Side chains at the interface of a minibinder and Rv0080

The surface covered by this binder was mostly beta strand, with a stretch of valines and other small or nonpolar side chains bordered by loops, a short helix and a few charges. It belonged to Rv0080, an uncharacterized protein from Mycobacterium tuberculosis. All structures here were predicted, and every binding outcome was inferred from them without measurement.

The target sequence was: MSPGSRRASPQSAREVVELDRDEAMRLLASVDHGRVVFTRAALPAIRPVNHLVVDGRVIGRTRLTAKVSVAVRSSADAGVVVAYEADDLDPRRRTGWSVVVTGLATEVSDPEQVARYQRLLHPWVNMAMDTVVAIEPEIVTGIRIVADSRTP

The starting minibinder, 94 residues long, was: NSFTAAELMAIAFLIASGGDIDMHEDFSKASENQLYVLKKFFKVQKKNSEQALKDNDESGEYTPKEIDNIRGAIVRYKEAIKVIDEVIEEKKAQ

The two are predicted to dock like this:
Amino acid sequence: MSPGSRRASPQSAREVVELDRDEAMRLLASVDHGRVVFTRAALPAIRPVNHLVVDGRVIGRTRLTAKVSVAVRSSADAGVVVAYEADDLDPRRRTGWSVVVTGLATEVSDPEQVARYQRLLHPWVNMAMDTVVAIEPEIVTGIRIVADSRTP
Amino acid sequence: NSFTAAELMAIAFLIASGGDIDMHEDFSKASENQLYVLKKFFKVQKKNSEQALKDNDESGEYTPKEIDNIRGAIVRYKEAIKVIDEVIEEKKAQ
């Protein structure tokens, strides 16, 4: 350190701001992939998923797991409990956002909707057969990480 | 005095796996809306777990250890639903 540069630039701590539901859902819609979190054999499991947000639901194309996909198809009324997370973090600025929804995932069975969603969703994993699922967000929370600013 | 979406899912995982949780204490921290959401989730997970055990007789998909874990989760889901009902009644009495 040189003797003449003892003043460090003000480096504000990052501030965490909570998002309301509408803003969280808009941000979730602004990206095209995330990760679904679910239970398999009483343990947590996580899979990457590409998604759309349509009519307040998260629409994903994936084989969540063979067991989750079978359960969803076999139990159309019940669904599967999942969490879904997406984010857009800028590591250089150390800012961005993260949104988590928790709710029930059910299979989309209307053939016209399935075909539409399959055309709109480009799977990251090339799978011969997959399921289009809809996640109904029961609880939506999100944060934005911003530069701490004291300027009014 | 409420949980994020991620925290609610973590609670659900702890119940499923038999993790270290004080159900009454933790459920008391949830809002009434969140308690109804958790109750719905545990009912769904219990039903799905029971169906998985029935289906396993033909599929052979789960190991004996995994079967034991699923059976334990069913018991804990049932207990969690009962405790949630107790906490809801306590909140109404306040």

The binder's first helix laid Ala5, Met9 and Phe13 across the strands. Its third helix set Phe41 among the target's Val81, Thr102, Gly103, Leu104 and Glu138, while its fourth helix and the preceding loop met the target's Arg40 and Ala41. Every swap was made on the best binder so far, called the parent.

Trial 1 changed leucine 8 to phenylalanine, methionine 9 to glutamate and asparagine 69 to methionine, and was predicted to be severely damaging. No reliable binding arrangement emerged. Binder Met9 had rested against the target's Phe38, Val81, Val82 and Ala83, so burying a charge there was a likely cause, although the other swaps may have contributed.

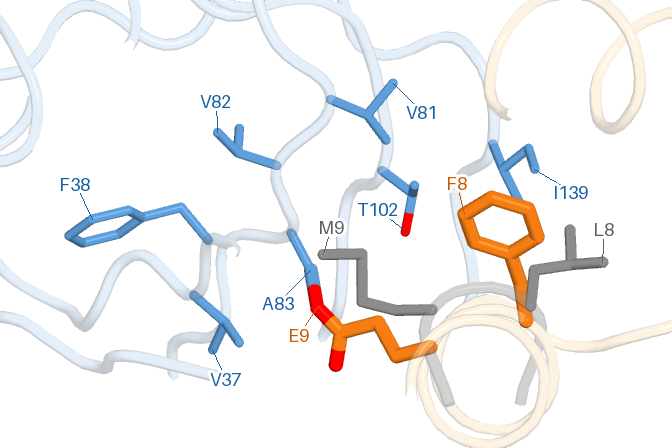
Methionine 9 to glutamate and leucine 8 to phenylalanine are shown with old side chains gray, new ones orange and target residues, including Phe38, Val81 and Ile139, blue. Throughout, dashed lines are the polar contacts of just the one model drawn; the text follows the consensus of the predictions, so the two can differ.

Trial 2 paired valine 37 to isoleucine with phenylalanine 41 to leucine, which was computed to be highly unfavorable. Binder position 37 kept its neighbors. Leucine at 41 still reached the target's Val81 and Leu104 but lost Thr102, Gly103 and Glu138, suggesting that it was too small to replace the ring.

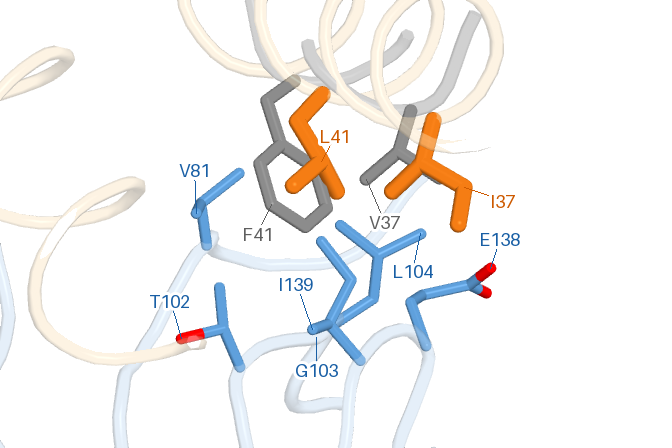
Phenylalanine 41 to leucine and valine 37 to isoleucine appear with target Val81, Leu104, Glu138 and Ile139.

In trial 3, alanine 6 to lysine, glutamine 45 to asparagine and glutamate 66 to methionine were together predicted to destabilize the complex greatly. The binder could not be placed with confidence. The old residues had touched the target's Val100 and Val81 and formed a salt bridge with its Arg40, respectively, and disturbing any of these could have mattered.

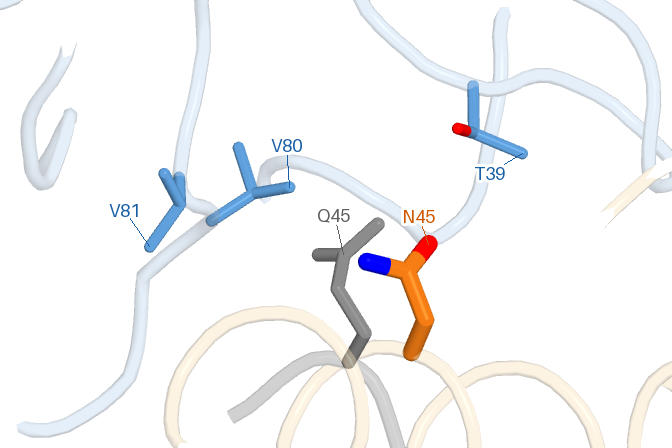
Glutamine 45 to asparagine is drawn beside target Thr39, Val80 and Val81.

Trial 4 combined alanine 5 to glutamine, leucine 8 to tyrosine and asparagine 48 to serine, and was predicted to diminish binding sharply. The short serine lost asparagine's hydrogen bond to the backbone of target Gly79. Binder Ala5 had sat close enough for backbone hydrogen bonds to the target's Thr102 and Thr141, whereas glutamine bonded only to Thr102, perhaps fitting poorly in so tight a space.

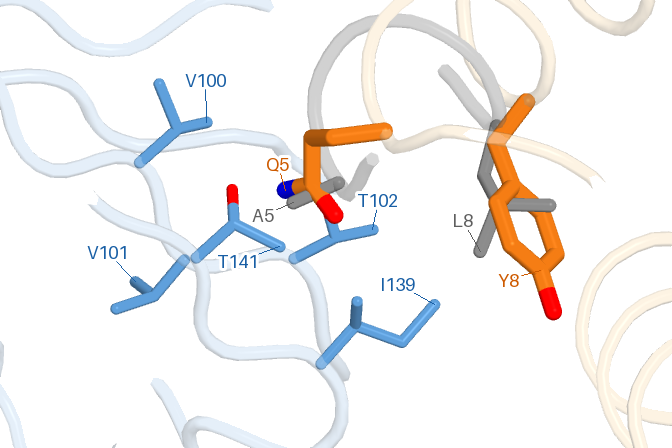
Alanine 5 to glutamine and leucine 8 to tyrosine appear against target Val100, Thr102, Ile139 and Thr141.

Trial 5 changed valine 37 to isoleucine and phenylalanine 41 to tyrosine. The pair was predicted to be advantageous, and both swaps passed into the new parent. Tyrosine preserved the ring's contacts and added a hydrogen bond to target Glu138, while binder Ile37 lay against target Ile139. This design differed from trial 2 only at position 41, so the predictions strongly preferred tyrosine to leucine there.

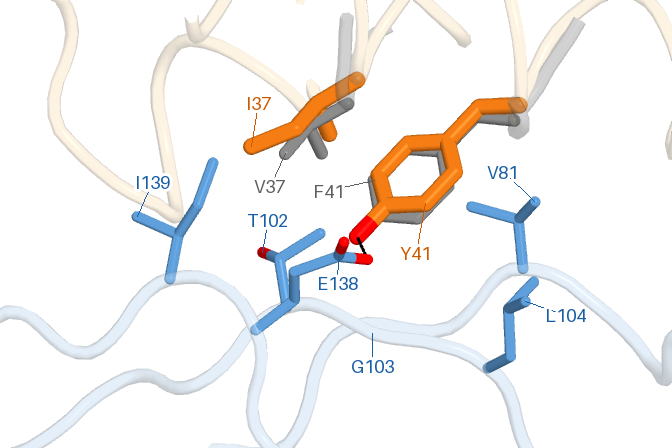
Phenylalanine 41 to tyrosine and valine 37 to isoleucine are shown with target Val81, Leu104, Glu138 and Ile139.

Trial 6, phenylalanine 13 to leucine with tyrosine 41 to phenylalanine, was predicted to be tolerated, with no real change, and the parent stayed. Leucine kept the target's Pro44 but gave up its Val37, Phe38 and Thr39. The ring at binder position 41 lost its hydrogen bond and retained its packing. Either these losses were cheap, or gains such as a backbone hydrogen bond between binder Ser17 and target Ala42 offset them.

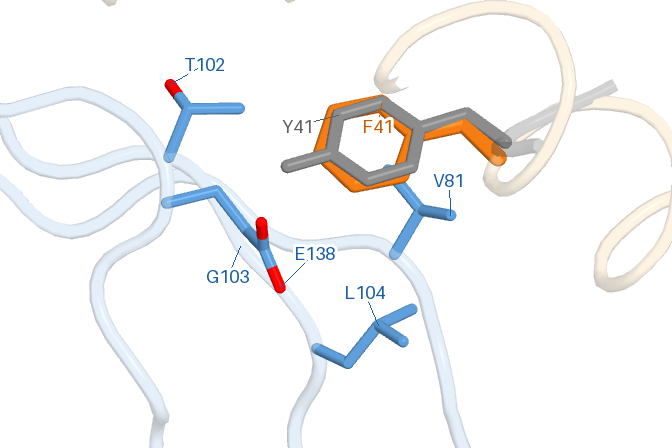
Tyrosine 41 to phenylalanine is seen among target Val81, Thr102, Leu104 and Glu138.

Trial 7 brought together methionine 9 to phenylalanine, lysine 29 to alanine and tyrosine 41 to phenylalanine, and was computed to be strongly unfavorable. The ring at binder position 9 reached the target's Val37 and Thr102, but binder Phe13 lost the target's Val37 and Phe38. Crowding along the first helix was plausible, since the swap at 41 had appeared in a tolerated pair and position 29 made no lasting target contact.

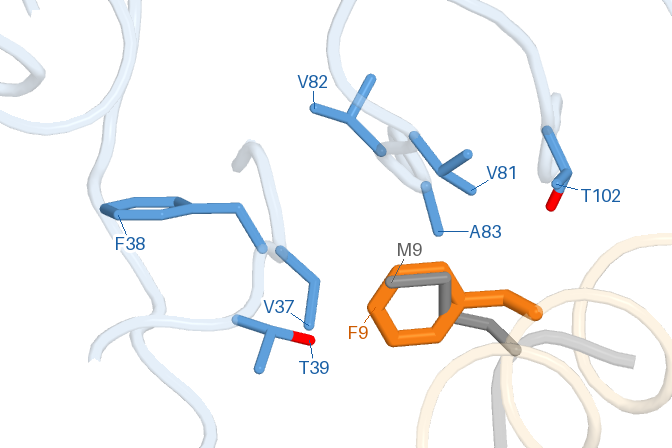
Methionine 9 to phenylalanine is displayed with target Val37, Phe38, Val81 and Ala83.

In trial 8, tyrosine 41 to glutamine and tyrosine 62 to phenylalanine were predicted to diminish binding. Binder position 62 kept its partners. Glutamine still hydrogen bonded to the target's Glu138 and touched Val81, but left Thr102, Gly103 and Leu104. Apparently the hydrogen bond could not stand in for a broad aromatic face.

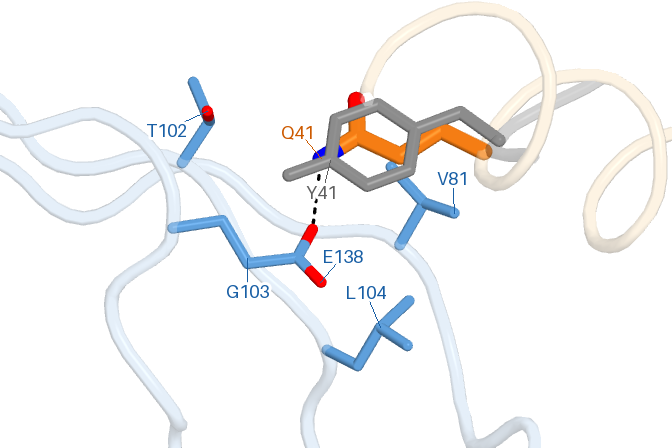
Tyrosine 41 to glutamine appears beside target Val81, Thr102, Leu104 and Glu138.

Trial 9 changed serine 17 to leucine, isoleucine 70 to tyrosine and tyrosine 77 to arginine, a set predicted to be very damaging. The leucine met target Leu43 and the new tyrosine stayed on target Ala41. However, binder Ala16 lost target Ala42, and the binder's Glu61 and Tyr62 lost target Arg40. Added bulk may have unsettled the fit around this target loop.

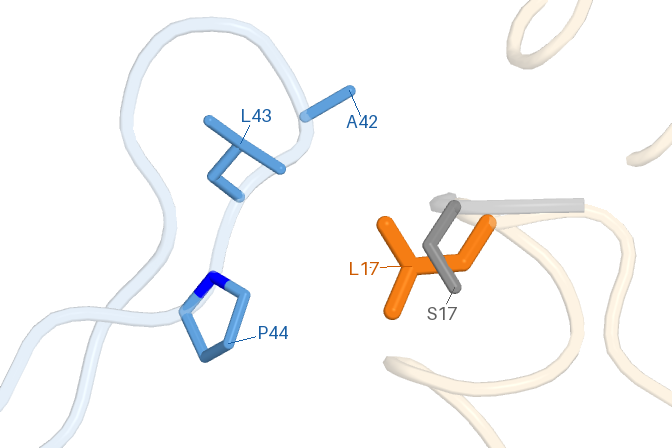
Serine 17 to leucine is drawn with target Ala42, Leu43 and Pro44.

For trial 10, the swaps were phenylalanine 13 to leucine, tyrosine 41 to leucine and glutamine 45 to leucine, and the result was computed to be unfavorable. Binder Leu45 remained against target Val81, while binder Leu13 held only target Pro44. Leucine at 41 again covered less of the strands and could not hydrogen bond to target Glu138, making it the likeliest cause.

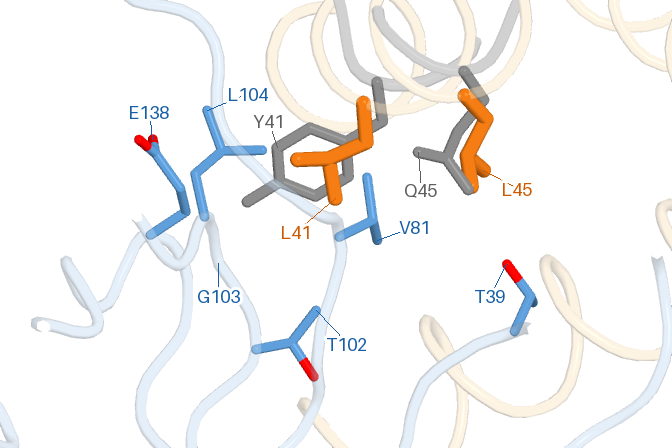
Tyrosine 41 to leucine and glutamine 45 to leucine are shown near target Thr39, Val81, Leu104 and Glu138.

Trial 11, phenylalanine 13 to tryptophan with tyrosine 41 to histidine, was predicted to destabilize the complex severely. Tryptophan hydrogen bonded to the target's Thr39 and Phe38 backbone, and histidine to its Val81 backbone. Yet the smaller histidine ring lost the target's Thr102, Gly103, Leu104 and Glu138. New hydrogen bonds must compete with water, and these seemingly did not repay the missing packing.

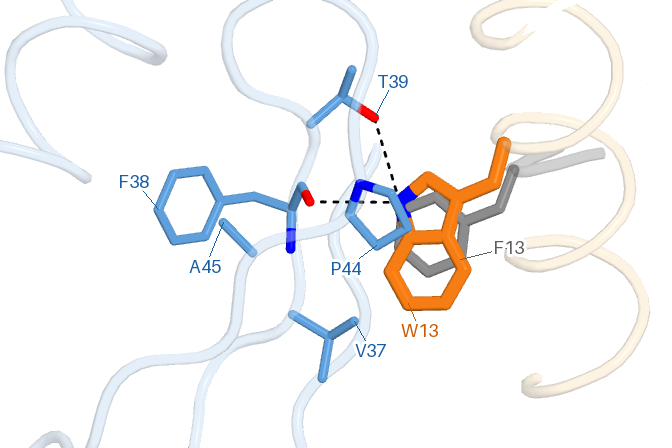
Phenylalanine 13 to tryptophan appears among target Val37, Phe38, Thr39 and Pro44.

Trial 12 changed phenylalanine 13 to valine, alanine 16 to tyrosine and isoleucine 37 to lysine, and was predicted to diminish binding greatly. Valine touched only target Pro44, and tyrosine met target Thr39 in place of Ala42. Lysine bonded to the backbone of target Glu138, while binder Tyr41 lost target Leu104. With two contact helices altered, no single swap could be blamed.

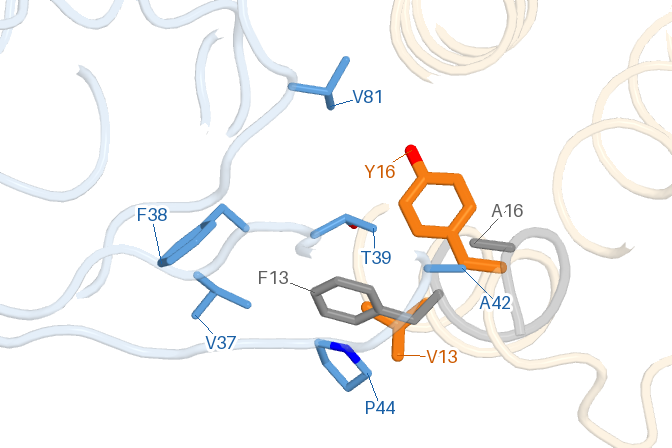
Phenylalanine 13 to valine and alanine 16 to tyrosine are seen with target Phe38, Thr39, Ala42 and Pro44.

In trial 13, threonine 4 to phenylalanine, alanine 5 to serine and lysine 40 to tyrosine were computed to be highly unfavorable. The modelled placement was too uncertain to read new contacts from. Tyrosine could not keep lysine's salt bridge to target Glu138, and the other swaps brought bulk and polarity to where the first helix had closely approached the target's Val100 and Thr141.

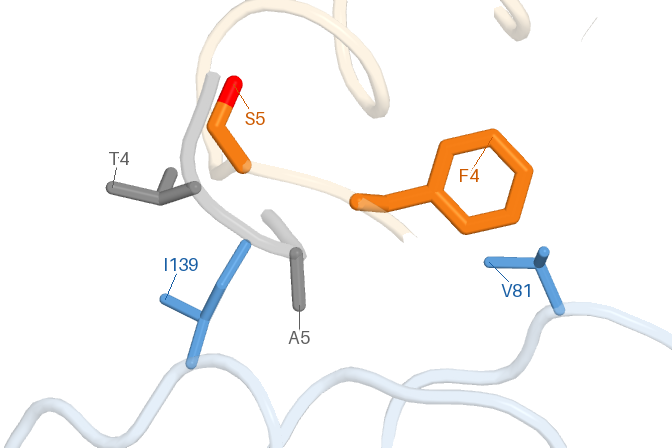
Alanine 5 to serine and threonine 4 to phenylalanine appear with target Val81 and Ile139, the old binder overlaid on the new pose.

Trial 14 combined phenylalanine 13 to leucine, asparagine 33 to lysine and glutamine 45 to leucine. It was predicted to boost binding slightly, and all three swaps entered the parent. Binder Leu45 offered target Val81 a nonpolar partner, plausibly a better match than glutamine. Binder Leu13 kept only target Pro44, and Lys33 made no persistent target contact. Both leucines had also been in trial 10, which pointed further to position 41 as the trouble there.

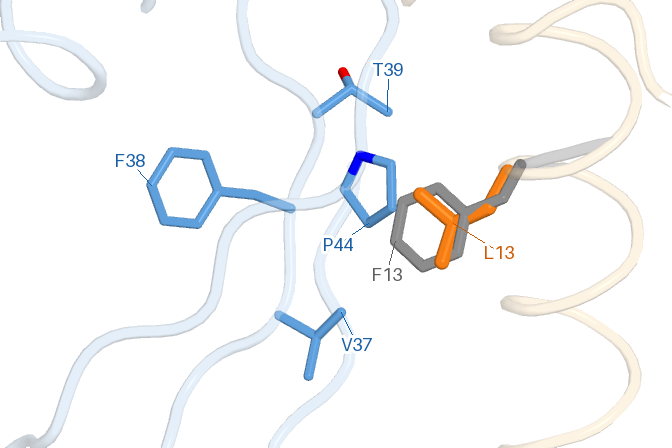
Phenylalanine 13 to leucine is displayed beside target Val37, Phe38, Thr39 and Pro44.

Trial 15 changed threonine 4 to serine and aspartate 68 to glutamate, and was predicted to be essentially neutral, leaving the parent in place. Serine still touched target Thr141, so threonine's methyl group seemed dispensable. Neither acid at binder position 68 steadily engaged the target.

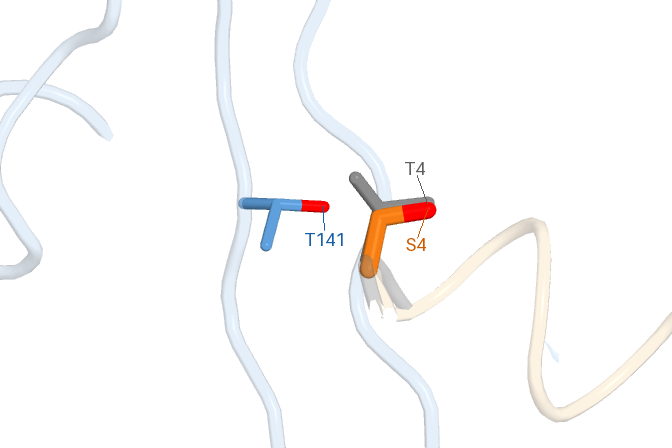
Threonine 4 to serine is drawn next to target Thr141.

Trial 16 introduced methionine 9 to glutamine, serine 17 to valine and asparagine 69 to alanine, which together were predicted to be heavily damaging. In this parent, methionine lay on the target's Val37, Phe38 and Ala83. Glutamine instead hydrogen bonded to the target's Val100, Thr102, Ile139 and Thr141, while binder Ala5 lost target Val100 and Val101. This suggested that the first helix had slid out of place as the polar side chain found partners.

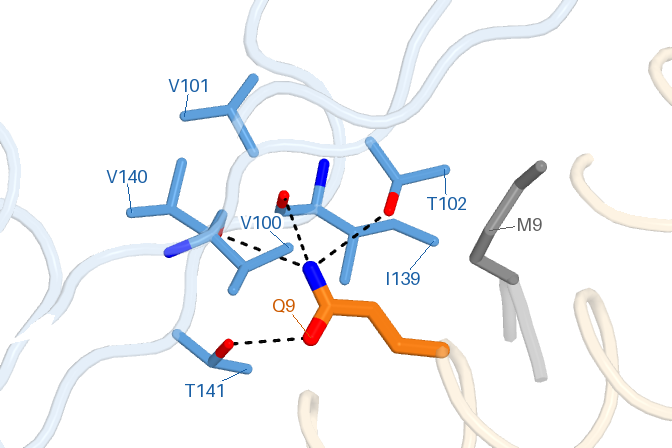
Methionine 9 to glutamine appears with target Val100, Thr102, Ile139 and Thr141, the old binder overlaid on the new pose.

In trial 17, leucine 35 to alanine and tyrosine 41 to leucine were predicted to destabilize the complex markedly. Once more, leucine at 41 held the target's Val81 and Leu104 but missed Thr102, Gly103 and Glu138. Binder position 35 had no regular target partner, though trimming it could have weakened the binder's own fold.

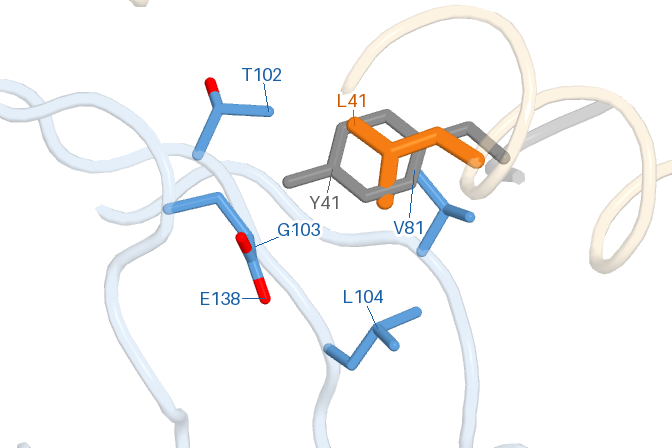
Tyrosine 41 to leucine is shown among target Val81, Thr102, Gly103, Leu104 and Glu138.

Trial 18 changed isoleucine 11 to leucine, alanine 12 to isoleucine and glutamate 32 to isoleucine. The set was predicted to stabilize the complex slightly and was kept. Binder Ile12 only grazed target Val81, and the other two formed no steady contact with the target, so the contacts did not explain the gain.

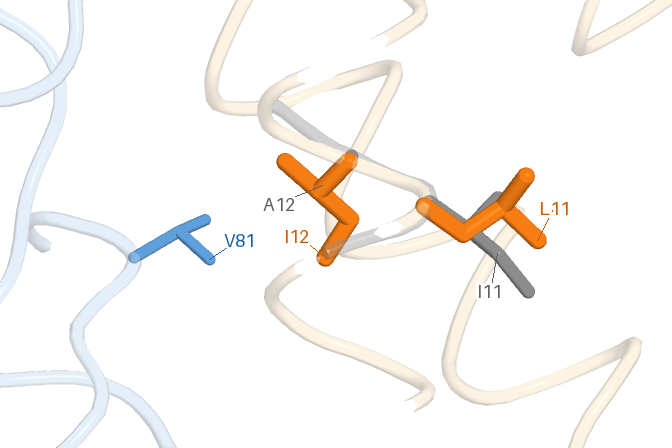
Alanine 12 to isoleucine and isoleucine 11 to leucine are seen with target Val81.

The best design was that of trial 18, which also carried the swaps of trials 5 and 14 and was computed to be far more favorable than the start. Its sequence was: NSFTAAELMALILLIASGGDIDMHEDFSKASIKQLYILKKYFKVLKKNSEQALKDNDESGEYTPKEIDNIRGAIVRYKEAIKVIDEVIEEKKAQ

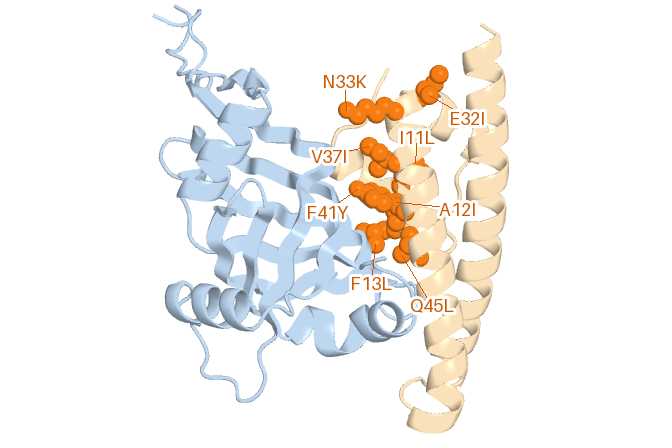
The whole final complex is shown with the target pale blue, the binder pale orange and side chains that differ from the start as orange spheres.

Overall, the predictions favored a six-membered aromatic ring at binder position 41, spanning the target's Val81 and Thr102 through Leu104. Tyrosine there also bonded to target Glu138, though phenylalanine appeared workable. Around it, the favored binder had nonpolar Ile37, Val44 and Leu45, with Lys40 pairing with target Glu138 and Asn48 bonding to the backbone of target Gly79. On the first helix, the predictions favored small alanines at 5 and 6, a flexible, nonpolar methionine at 9, and leucine or phenylalanine at 13.

Swaps always came in groups, so most single-position lessons remained inferences. Within that limit, the predictions argued against leucine, glutamine or histidine at binder position 41, against charge, polarity or a rigid ring at 9, and against added bulk facing the target's Ala41 and Ala42 loop. They favored keeping the strands closely covered over trading that packing for extra hydrogen bonds.